# Fitting an antibody to the helical face of BH2626

The surface covered by this antibody is mostly helical, with many acidic side chains set among hydrophobic ones. It belongs to BH2626, a UPF0358 protein from *Halalkalibacterium halodurans*.

Target sequence: MSAETVTGHNEKAYALLKSDAEKIRKLIEVQLENLTMPQCPLYEEVLDTQMFGLSREIDFAIRLELIDEEQGKQLLSELERKLADLHEATVRK

Starting antibody Fv: VH: QVQLVQSGAEVKKPGASVKVSCKASGYTLTGGPLHWVRQAPGQGLEWMGWIVAGSGNTNYAQKVQGRVTMTADTSTSTAYMDLRSLRSDDTAVYYCARYRFMSRRFVWGQGTTVTVSS VL: DIVMTQTPLSLSVTPGQPASISCKSSQSLDESYSNTYLYWYLQKPGQPPQLLIYEVSNRASGVPDRFSGSGSGTDFTLKISRVEAEDVGIYYCMQFDENPLTFGQGTKVEIK

Predicted structure:
Amino acid sequence: MSAETVTGHNEKAYALLKSDAEKIRKLIEVQLENLTMPQCPLYEEVLDTQMFGLSREIDFAIRLELIDEEQGKQLLSELERKLADLHEATVRK
Amino acid sequence: QVQLVQSGAEVKKPGASVKVSCKASGYTLTGGPLHWVRQAPGQGLEWMGWIVAGSGNTNYAQKVQGRVTMTADTSTSTAYMDLRSLRSDDTAVYYCARYRFMSRRFVWGQGTTVTVSS
Amino acid sequence: DIVMTQTPLSLSVTPGQPASISCKSSQSLDESYSNTYLYWYLQKPGQPPQLLIYEVSNRASGVPDRFSGSGSGTDFTLKISRVEAEDVGIYYCMQFDENPLTFGQGTKVEIK
Repeated sequence: MSAETVTGHNEKAYALLKSDAEKIRKLIEVQLENLTMPQCPLYEEVLDTQMFGLSREIDFAIRLELIDEEQGKQLLSELERKLADLHEATVRK
Repeated sequence: QVQLVQSGAEVKKPGASVKVSCKASGYTLTGGPLHWVRQAPGQGLEWMGWIVAGSGNTNYAQKVQGRVTMTADTSTSTAYMDLRSLRSDDTAVYYCARYRFMSRRFVWGQGTTVTVSS
Repeated sequence: DIVMTQTPLSLSVTPGQPASISCKSSQSLDESYSNTYLYWYLQKPGQPPQLLIYEVSNRASGVPDRFSGSGSGTDFTLKISRVEAEDVGIYYCMQFDENPLTFGQGTKVEIK
């Protein structure tokens, strides 16, 4: 297996994971932009589902050695901070 | 707020099976994992496994692997834990629990007492 | 699996005195760019566990300020500045940094 082939799969895996993380980030930002709307338990359920799904994808990529553990933690930590911001905003209103 | 409501207490003989239910009130269970945790009398908390209701995917603790089946019925928002070939040391309170990412904490069911005695 | 070790396993406290409970994990919990998933629960007899502290140091809603959590890496502490009769029960630390969820053995806190 060539070094170029392994490097290409690692880069592709990270890009796909980052794209998935970006989709979740956009969902969070939409909710932040609409704080005056009634809170819907289903919306939180969608976010929980998406966060869990991403964590499973990251775990799989780490186990295949396509990304390392630190890369996986970095992808999740920004989203977790965004979720904390959303929670704080909804609690204050 | 999500509430998890569990089925009532059960008394069983060794070798029997028990099926505990856990219903989420006010919405449909989806892709987040629902965990099962038990506590034997005078003992600490022991994780048994989880199920993702939408996909049916499960992950079981090694100690109960082969004796437990976790299922979910999304149409009723209810998850089930079926433990077979019961032994006296399966006597415990069984809890379901679900993590909520926004509040950064678990929501727990009230517990179901299962007593296994001859 | 991450093993969580609590000390002491039992604690007898005179009312109004402080209490301290240690929780050590078998590997470092995540500290860099994400929250540290270390939780403290109080379980009173016949009740499910009740959350006291989430993510190391944050008090849950309704938890008195005499409860505080601290720590990092593998070493975490729950402190009660003045133990009251309502604080009796078994205290558990729990980690959710990785599956499976794992719990400390519990620390039973009693009033003398």

Every verdict on binding here comes from assessing a predicted structure, so structures and outcomes alike are computed, not measured. Each mutant is compared with the template, the best design so far. Binder residues are marked HC (heavy chain) or LC (light chain) and numbered sequentially along each chain; unmarked residues belong to the target.

## LC S34→G

LC S34, in CDR-L1, only grazes target S77 and E80. In the glycine mutant, the interaction with the target is predicted to be preserved. Glycine has no steady partner, suggesting that the serine contributes little. The template stays as it is.

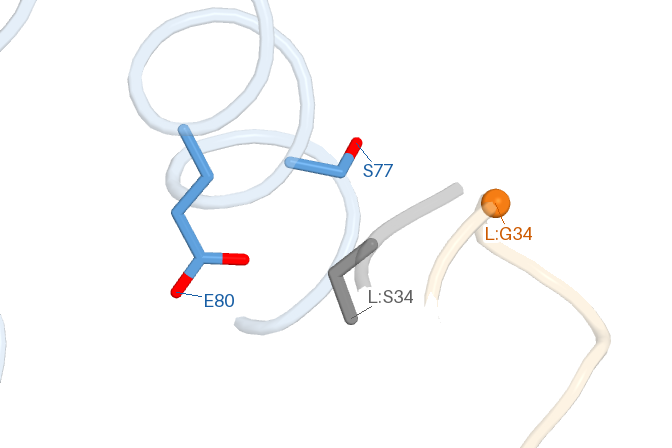
LC S34→G near target S77 and E80, with the old side chain in gray, the new one in orange and target residues in blue. Each close-up shows one of several predicted models, with close polar atoms joined by dashes; the text counts only contacts that most of the models share.

## HC T30→S

HC T30, in CDR-H1, hydrogen-bonds to E45 and T49. The predicted effect of serine on affinity is beneficial, and this mutant becomes the template. Serine, one methyl group smaller, only brushes those residues, while HC M102 gains contact with Y43. The local contacts do not explain the improvement.

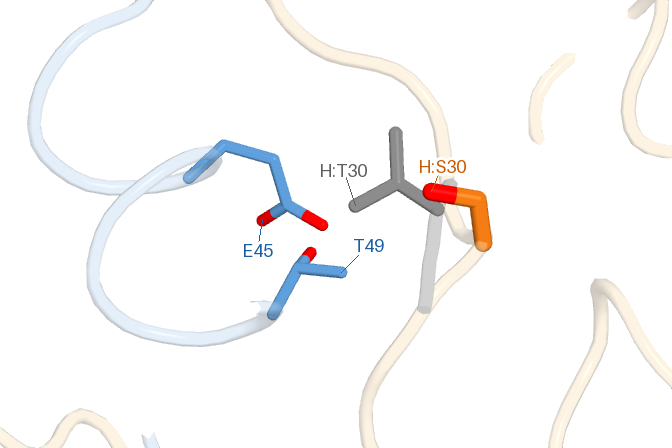
HC T30→S beside target E45 and T49.

## HC V52→L, HC R100→H and HC R104→Y

HC V52, in CDR-H2, rests against target F52. In CDR-H3, HC R100 forms salt bridges with E44 and D48, while HC R104 has no steady partner. The modelled interaction loses a great deal of strength against the template, and the mutant has no reliable placement. Shorter, mostly neutral histidine probably cannot replace the arginine's salt bridges, though any of the three mutations could contribute.

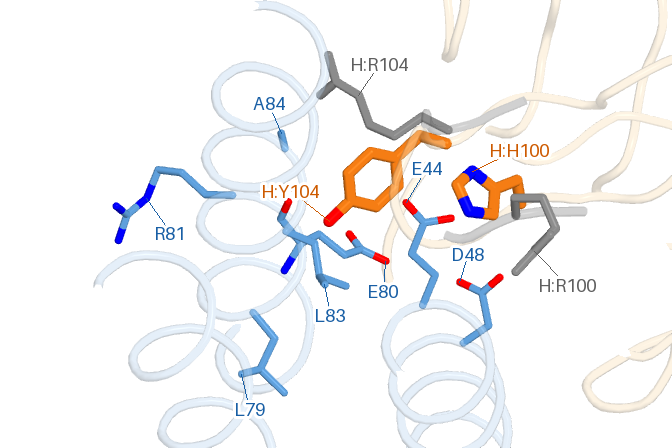
HC R100→H and HC R104→Y, with target residues including E44, D48, E80 and L83.

## HC S30→A

HC S30 lightly touches E45 and T49. In the alanine mutant, the predicted interaction is preserved, and the template keeps serine. Alanine sits against both residues and hydrogen-bonds to E45 through its backbone, so a side-chain hydroxyl seems dispensable here.

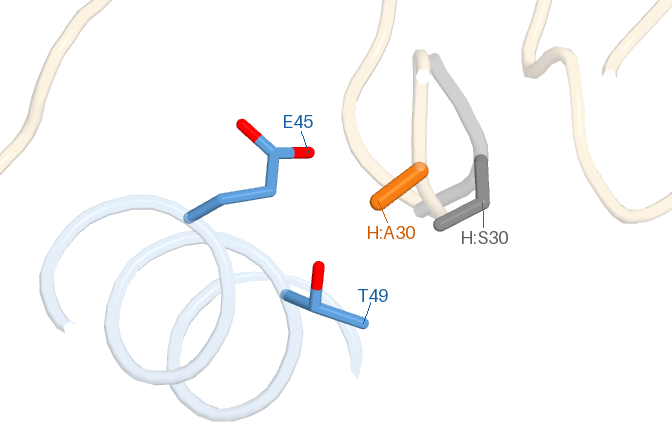
HC S30→A beside target E45 and T49.

## HC F101→Y, HC M102→L and LC S34→G

In CDR-H3, HC F101 lies against D48, M51 and F52, with a backbone hydrogen bond to D48. HC M102 meets Y43, E44, L86 and H87, and LC S34 has no steady contact. The expected effect on affinity is beneficial, and all three mutations enter the template.

Tyrosine keeps the phenylalanine's contacts, leucine keeps all of methionine's except Y43, and glycine skims S77. The less flexible leucine may suit the patch around L86, but the gain belongs to the combination.

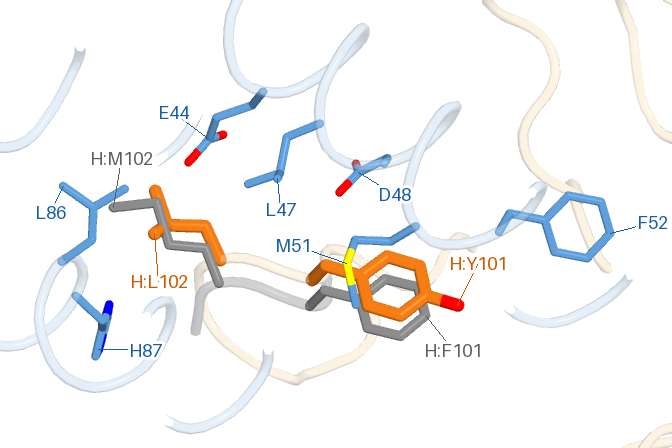
HC F101→Y and HC M102→L among target E44, D48, M51, F52, L86 and H87.

## HC S103→Q and LC S32→E

HC S103, in CDR-H3, just reaches H87, and LC S32, in CDR-L1, just reaches K73. This mutant's computed interaction loses strength against the template. Glutamine hydrogen-bonds to E44, but the new glutamate lies near E70, where like charges may repel. HC Y101 also loses F52, and HC L102 loses H87. Either mutation could be responsible.

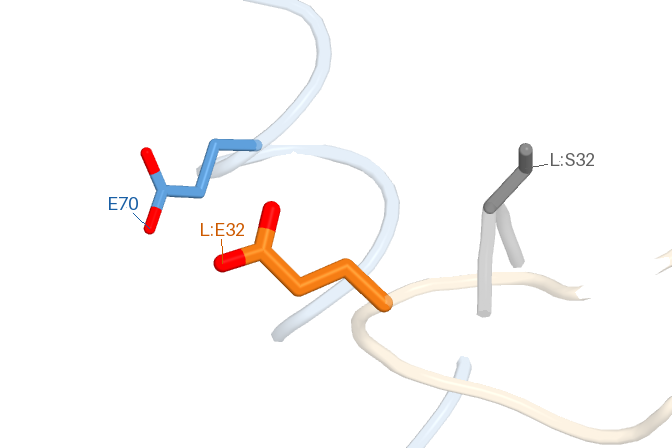
LC S32→E near target E70, with the old binder laid onto the new pose.

## LC E31→L

LC E31, in CDR-L1, makes no lasting contact with the target. In the leucine mutant, the predicted interaction is slightly strengthened, and the mutation is kept. Leucine has no steady partner either, so contacts do not explain the result. Removing a negative charge may help against an acidic target.

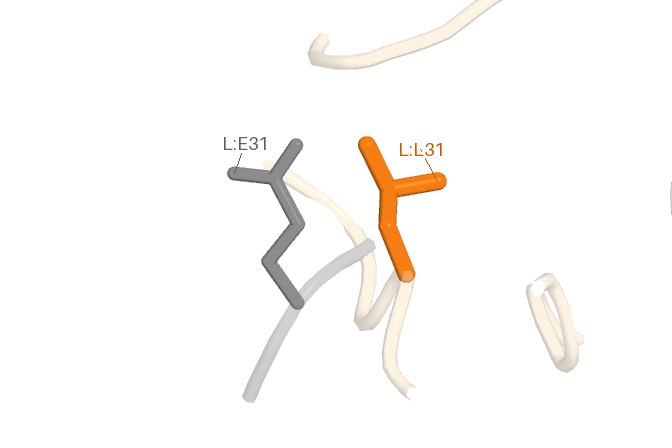
LC E31→L, with the old binder laid onto the new pose and no target residue close enough to draw.

## HC L102→G

HC L102 nestles against E44, L86 and H87, and its backbone hydrogen-bonds to H87. The predicted effect of glycine on affinity is severely detrimental. No dependable binding arrangement emerges. Removing the side chain probably leaves a hydrophobic patch uncovered and makes CDR-H3 floppier.

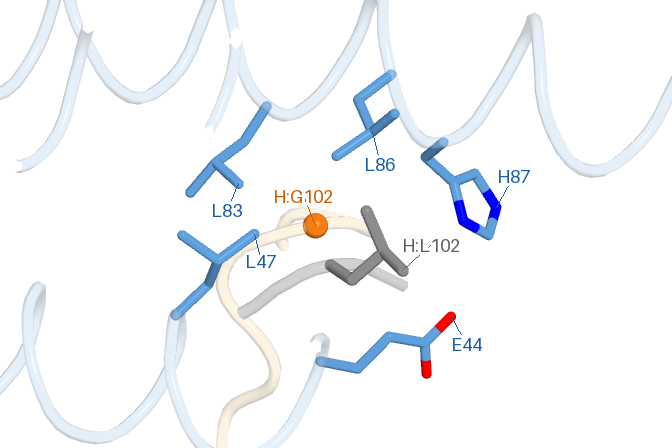
HC L102→G with target E44, L47, L83, L86 and H87.

## HC S103→T and LC Y33→N

HC S103 grazes H87, while LC Y33, in CDR-L1, leans on S77. The modelled interaction is far weaker than the template's. The mutant's position on the target is too uncertain to read contacts from, and this pair alone cannot separate the effect of adding a branch in one loop from that of replacing a ring in the other.

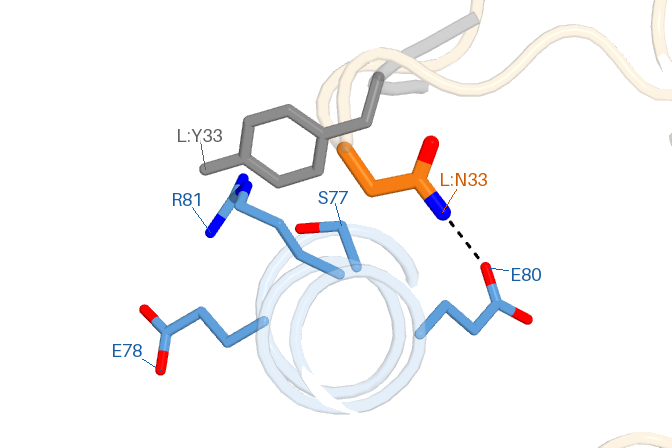
LC Y33→N from the double mutant, with target S77, E78, E80 and R81.

## LC Y33→N

Here LC Y33, which leans on S77, is the only residue changed. In the asparagine mutant, the predicted interaction is greatly weakened. Again there is no reliable placement, so this mutation is enough to account for the previous loss. A short polar amide may suit this spot poorly or alter the loop's shape.

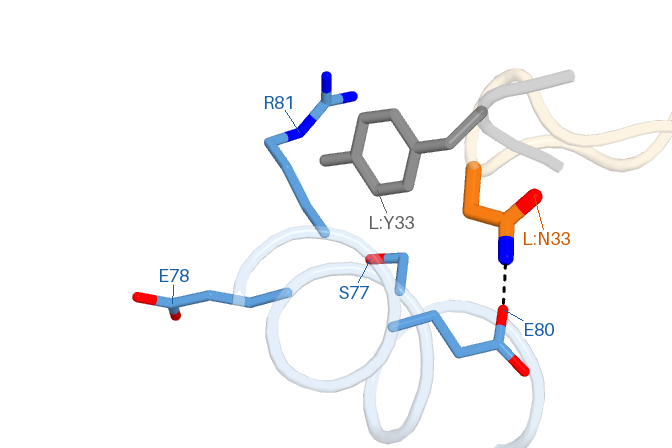
LC Y33→N alone, with target S77, E78, E80 and R81.

## HC S30→T, LC Y37→K and LC D97→H

HC S30 brushes T49, LC Y37 in CDR-L1 hydrogen-bonds to E80, and LC D97 in CDR-L3 has no steady partner. No effect on affinity is expected, and the template is unchanged.

Threonine makes a backbone hydrogen bond to T49, and histidine finds no partner. Lysine hardly reaches E80, a reminder that nearby opposite charges need not form a salt bridge. Gains and losses may cancel.

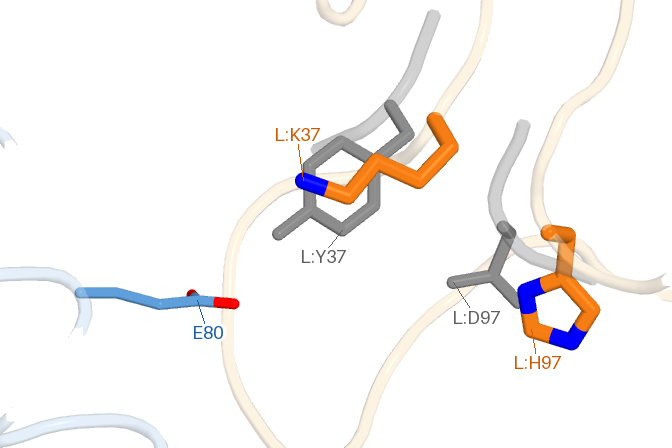
LC Y37→K and LC D97→H with target E80.

## HC R98→H

HC R98, at the base of CDR-H3, forms salt bridges with E45 and D48. The histidine mutant's computed interaction loses much of the template's strength. No trustworthy complex is predicted, most likely because histidine lacks the reach and dependable positive charge to engage these carboxylates.

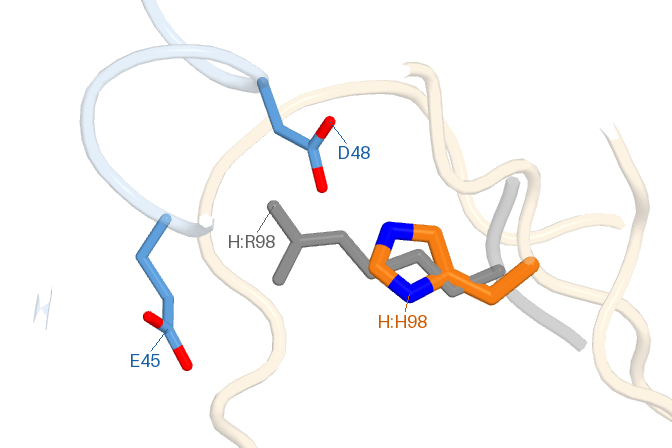
HC R98→H beside target E45 and D48.

## HC R100→H and HC S103→N

HC R100 pairs its charge with E44, E45 and D48, and HC S103 lightly touches H87. In this mutant, the predicted interaction is greatly weakened, and the binding arrangement is unresolved. Both mutants containing HC R100→H fare very poorly, which points to the lost salt bridges, although neither tests that mutation alone.

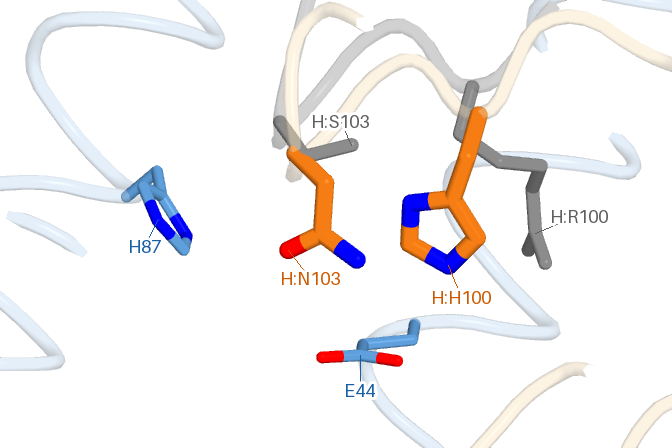
HC R100→H and HC S103→N near target E44 and H87, with the old binder laid onto the new pose.

## HC S30→T and HC V52→I

HC S30 skims T49, and HC V52 rests on target F52. The expected effect on affinity is negligible, so neither mutation is adopted here. Threonine again hydrogen-bonds to T49 through its backbone, and isoleucine reaches R56 as well as F52. Meanwhile LC D30 comes close to E69, a possible repulsion that could offset the added contact.

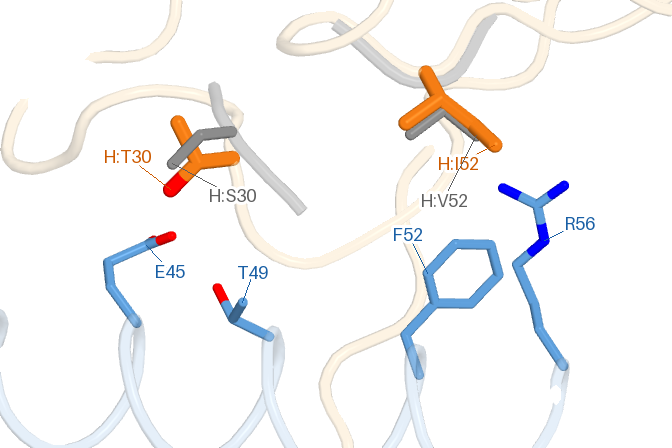
HC S30→T and HC V52→I with target E45, T49, F52 and R56.

## HC N57→E

HC N57, in CDR-H2, has no steady target contact. The glutamate mutant's modelled interaction gains a little strength over the template, which it replaces. The new side chain forms a salt bridge with R56, a plausible source of the gain: even an acidic surface can offer a basic partner. Elsewhere, LC D97 pairs with K73, and LC Y33 leaves S77.

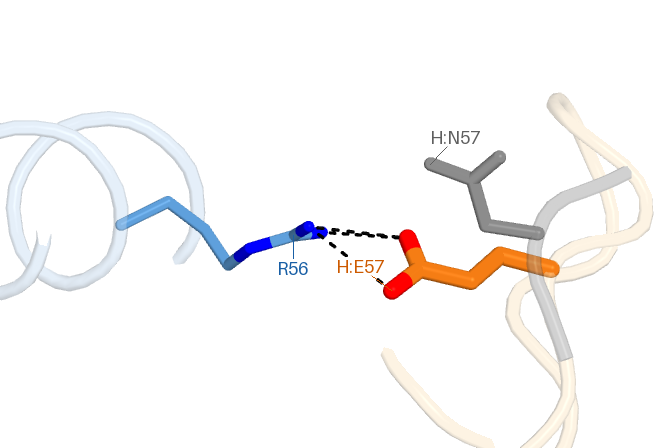
HC N57→E beside target R56.

## LC Y33→A

In the current template, LC Y33 lies against E70. In the alanine mutant, the interaction is predicted to be preserved, and the template keeps tyrosine.

Alanine tucks against S77, E80 and R81, with a hydrogen bond between its backbone and that of S77. The ring thus appears dispensable in this template. The earlier loss may reflect something particular to asparagine, though the two mutants start from different templates.

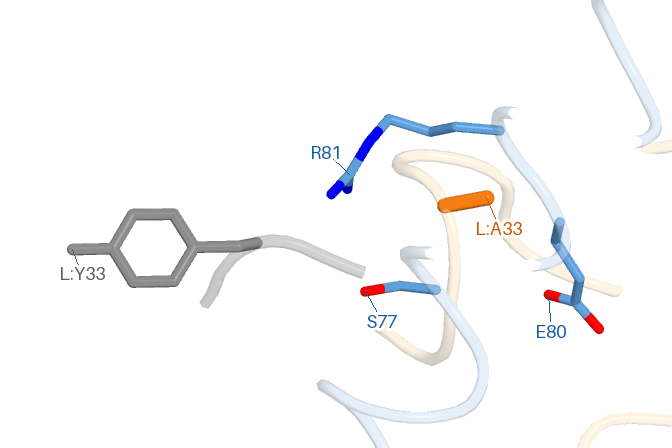
LC Y33→A near target S77, E80 and R81, with the old binder laid onto the new pose.

## HC G31→I and LC N35→L

HC G31, in CDR-H1, grazes T49 and F52, while LC N35, in CDR-L1, hydrogen-bonds to E80. The predicted effect on affinity is strongly detrimental.

Isoleucine presses against T49 and F52, and leucine meets E80 without the hydrogen bond. Covering a carboxylate with a nonpolar group may be costly, as may forcing bulk into a glycine position. The two effects cannot be separated here.

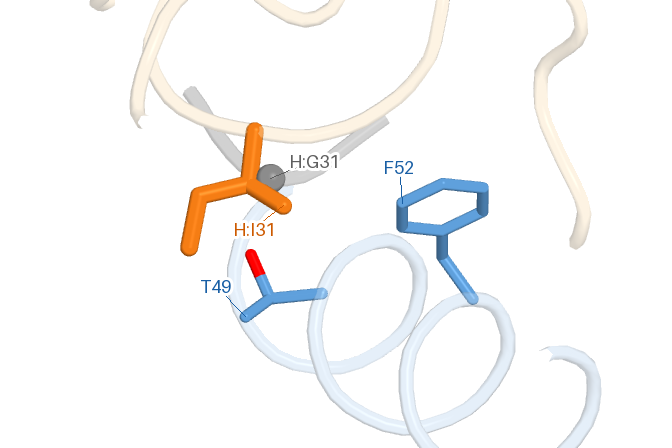
HC G31→I beside target T49 and F52.

## HC L102→Y, LC L31→Q and LC Y37→N

HC L102 contacts E44, L86 and H87, LC L31 now rests against E70 and K73, and LC Y37 hydrogen-bonds to E80. The computed interaction falls far below the template's in strength.

The new tyrosine keeps leucine's partners and adds hydrogen bonds to Y43, T90 and, through its backbone, D48. However, glutamine only brushes K73 and S77, and asparagine loses E80. The LC losses may outweigh the new bonds, or the larger ring may strain the fit.

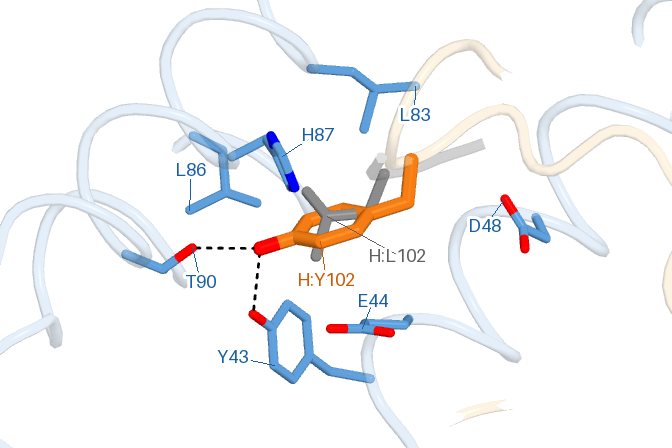
HC L102→Y among target Y43, E44, D48, L86, H87 and T90.

## HC G32→T and HC V52→I

HC G32, in CDR-H1, just reaches target F52, against which HC V52 also rests. In this mutant, the predicted interaction is strengthened, and both mutations are kept.

Threonine settles against D48 and F52, while isoleucine maintains contact with F52. Together they probably enclose the target's ring more fully. The earlier neutral mutant containing HC V52→I hints that threonine matters, but neither mutation is tested alone.

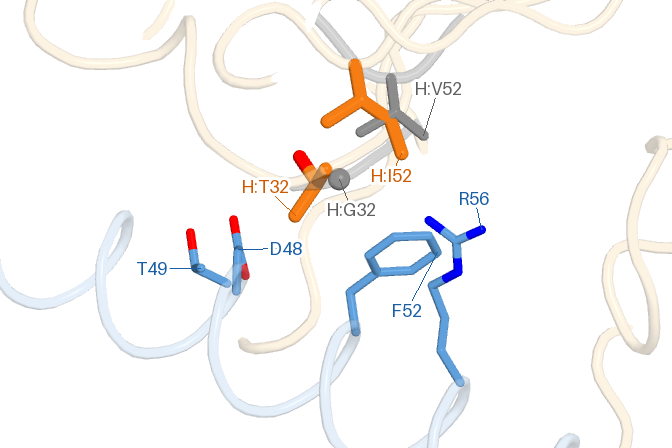
HC G32→T and HC V52→I with target D48, T49, F52 and R56.

## The resulting design

This last mutant is the best overall, with predicted binding far better than the starting antibody's and a confidently modelled interface. It carries HC T30→S, HC G32→T, HC V52→I, HC N57→E, HC F101→Y, HC M102→L, LC E31→L and LC S34→G.

Final sequence: VH: QVQLVQSGAEVKKPGASVKVSCKASGYTLSGTPLHWVRQAPGQGLEWMGWIIAGSGETNYAQKVQGRVTMTADTSTSTAYMDLRSLRSDDTAVYYCARYRYLSRRFVWGQGTTVTVSS VL: DIVMTQTPLSLSVTPGQPASISCKSSQSLDLSYGNTYLYWYLQKPGQPPQLLIYEVSNRASGVPDRFSGSGSGTDFTLKISRVEAEDVGIYYCMQFDENPLTFGQGTKVEIK

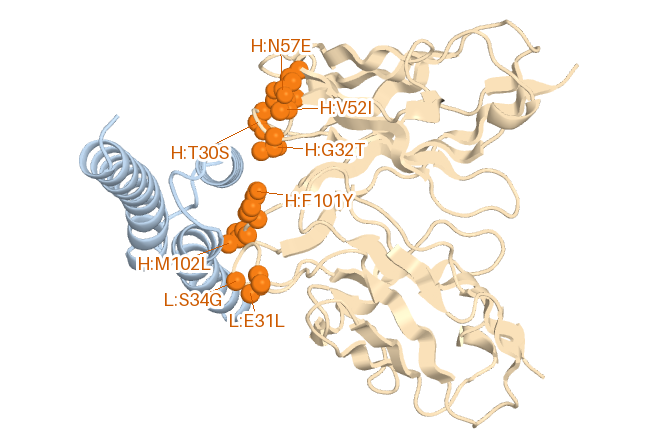
The final complex, with the target in pale blue, the binder in pale orange and side chains that differ from the start as orange spheres.

## What this target wants from a binder

The predictions favor long, positively charged side chains facing E44, E45 and D48, supplied by HC R98 and HC R100. Beside them, they favor an aromatic ring at HC 101 against M51 and F52, and a medium-sized hydrophobic residue at HC 102 against L86 and H87. HC T32, HC P33 and HC I52 complete a compact setting for target F52.

Around this core, the models favor matching local polarity, with glutamate at HC 57 for R56 and hydrogen-bond donors at LC 35 and LC 37 for E80. HC 30 tolerates several small residues, and LC 33 accepts tyrosine or alanine.

The predictions argue most directly against histidine at HC 98, glycine at HC 102 and asparagine at LC 33. Combined mutations also cast doubt on replacing HC R100, placing an acid near E70, adding bulk at HC 31 and taking polar partners away from E80.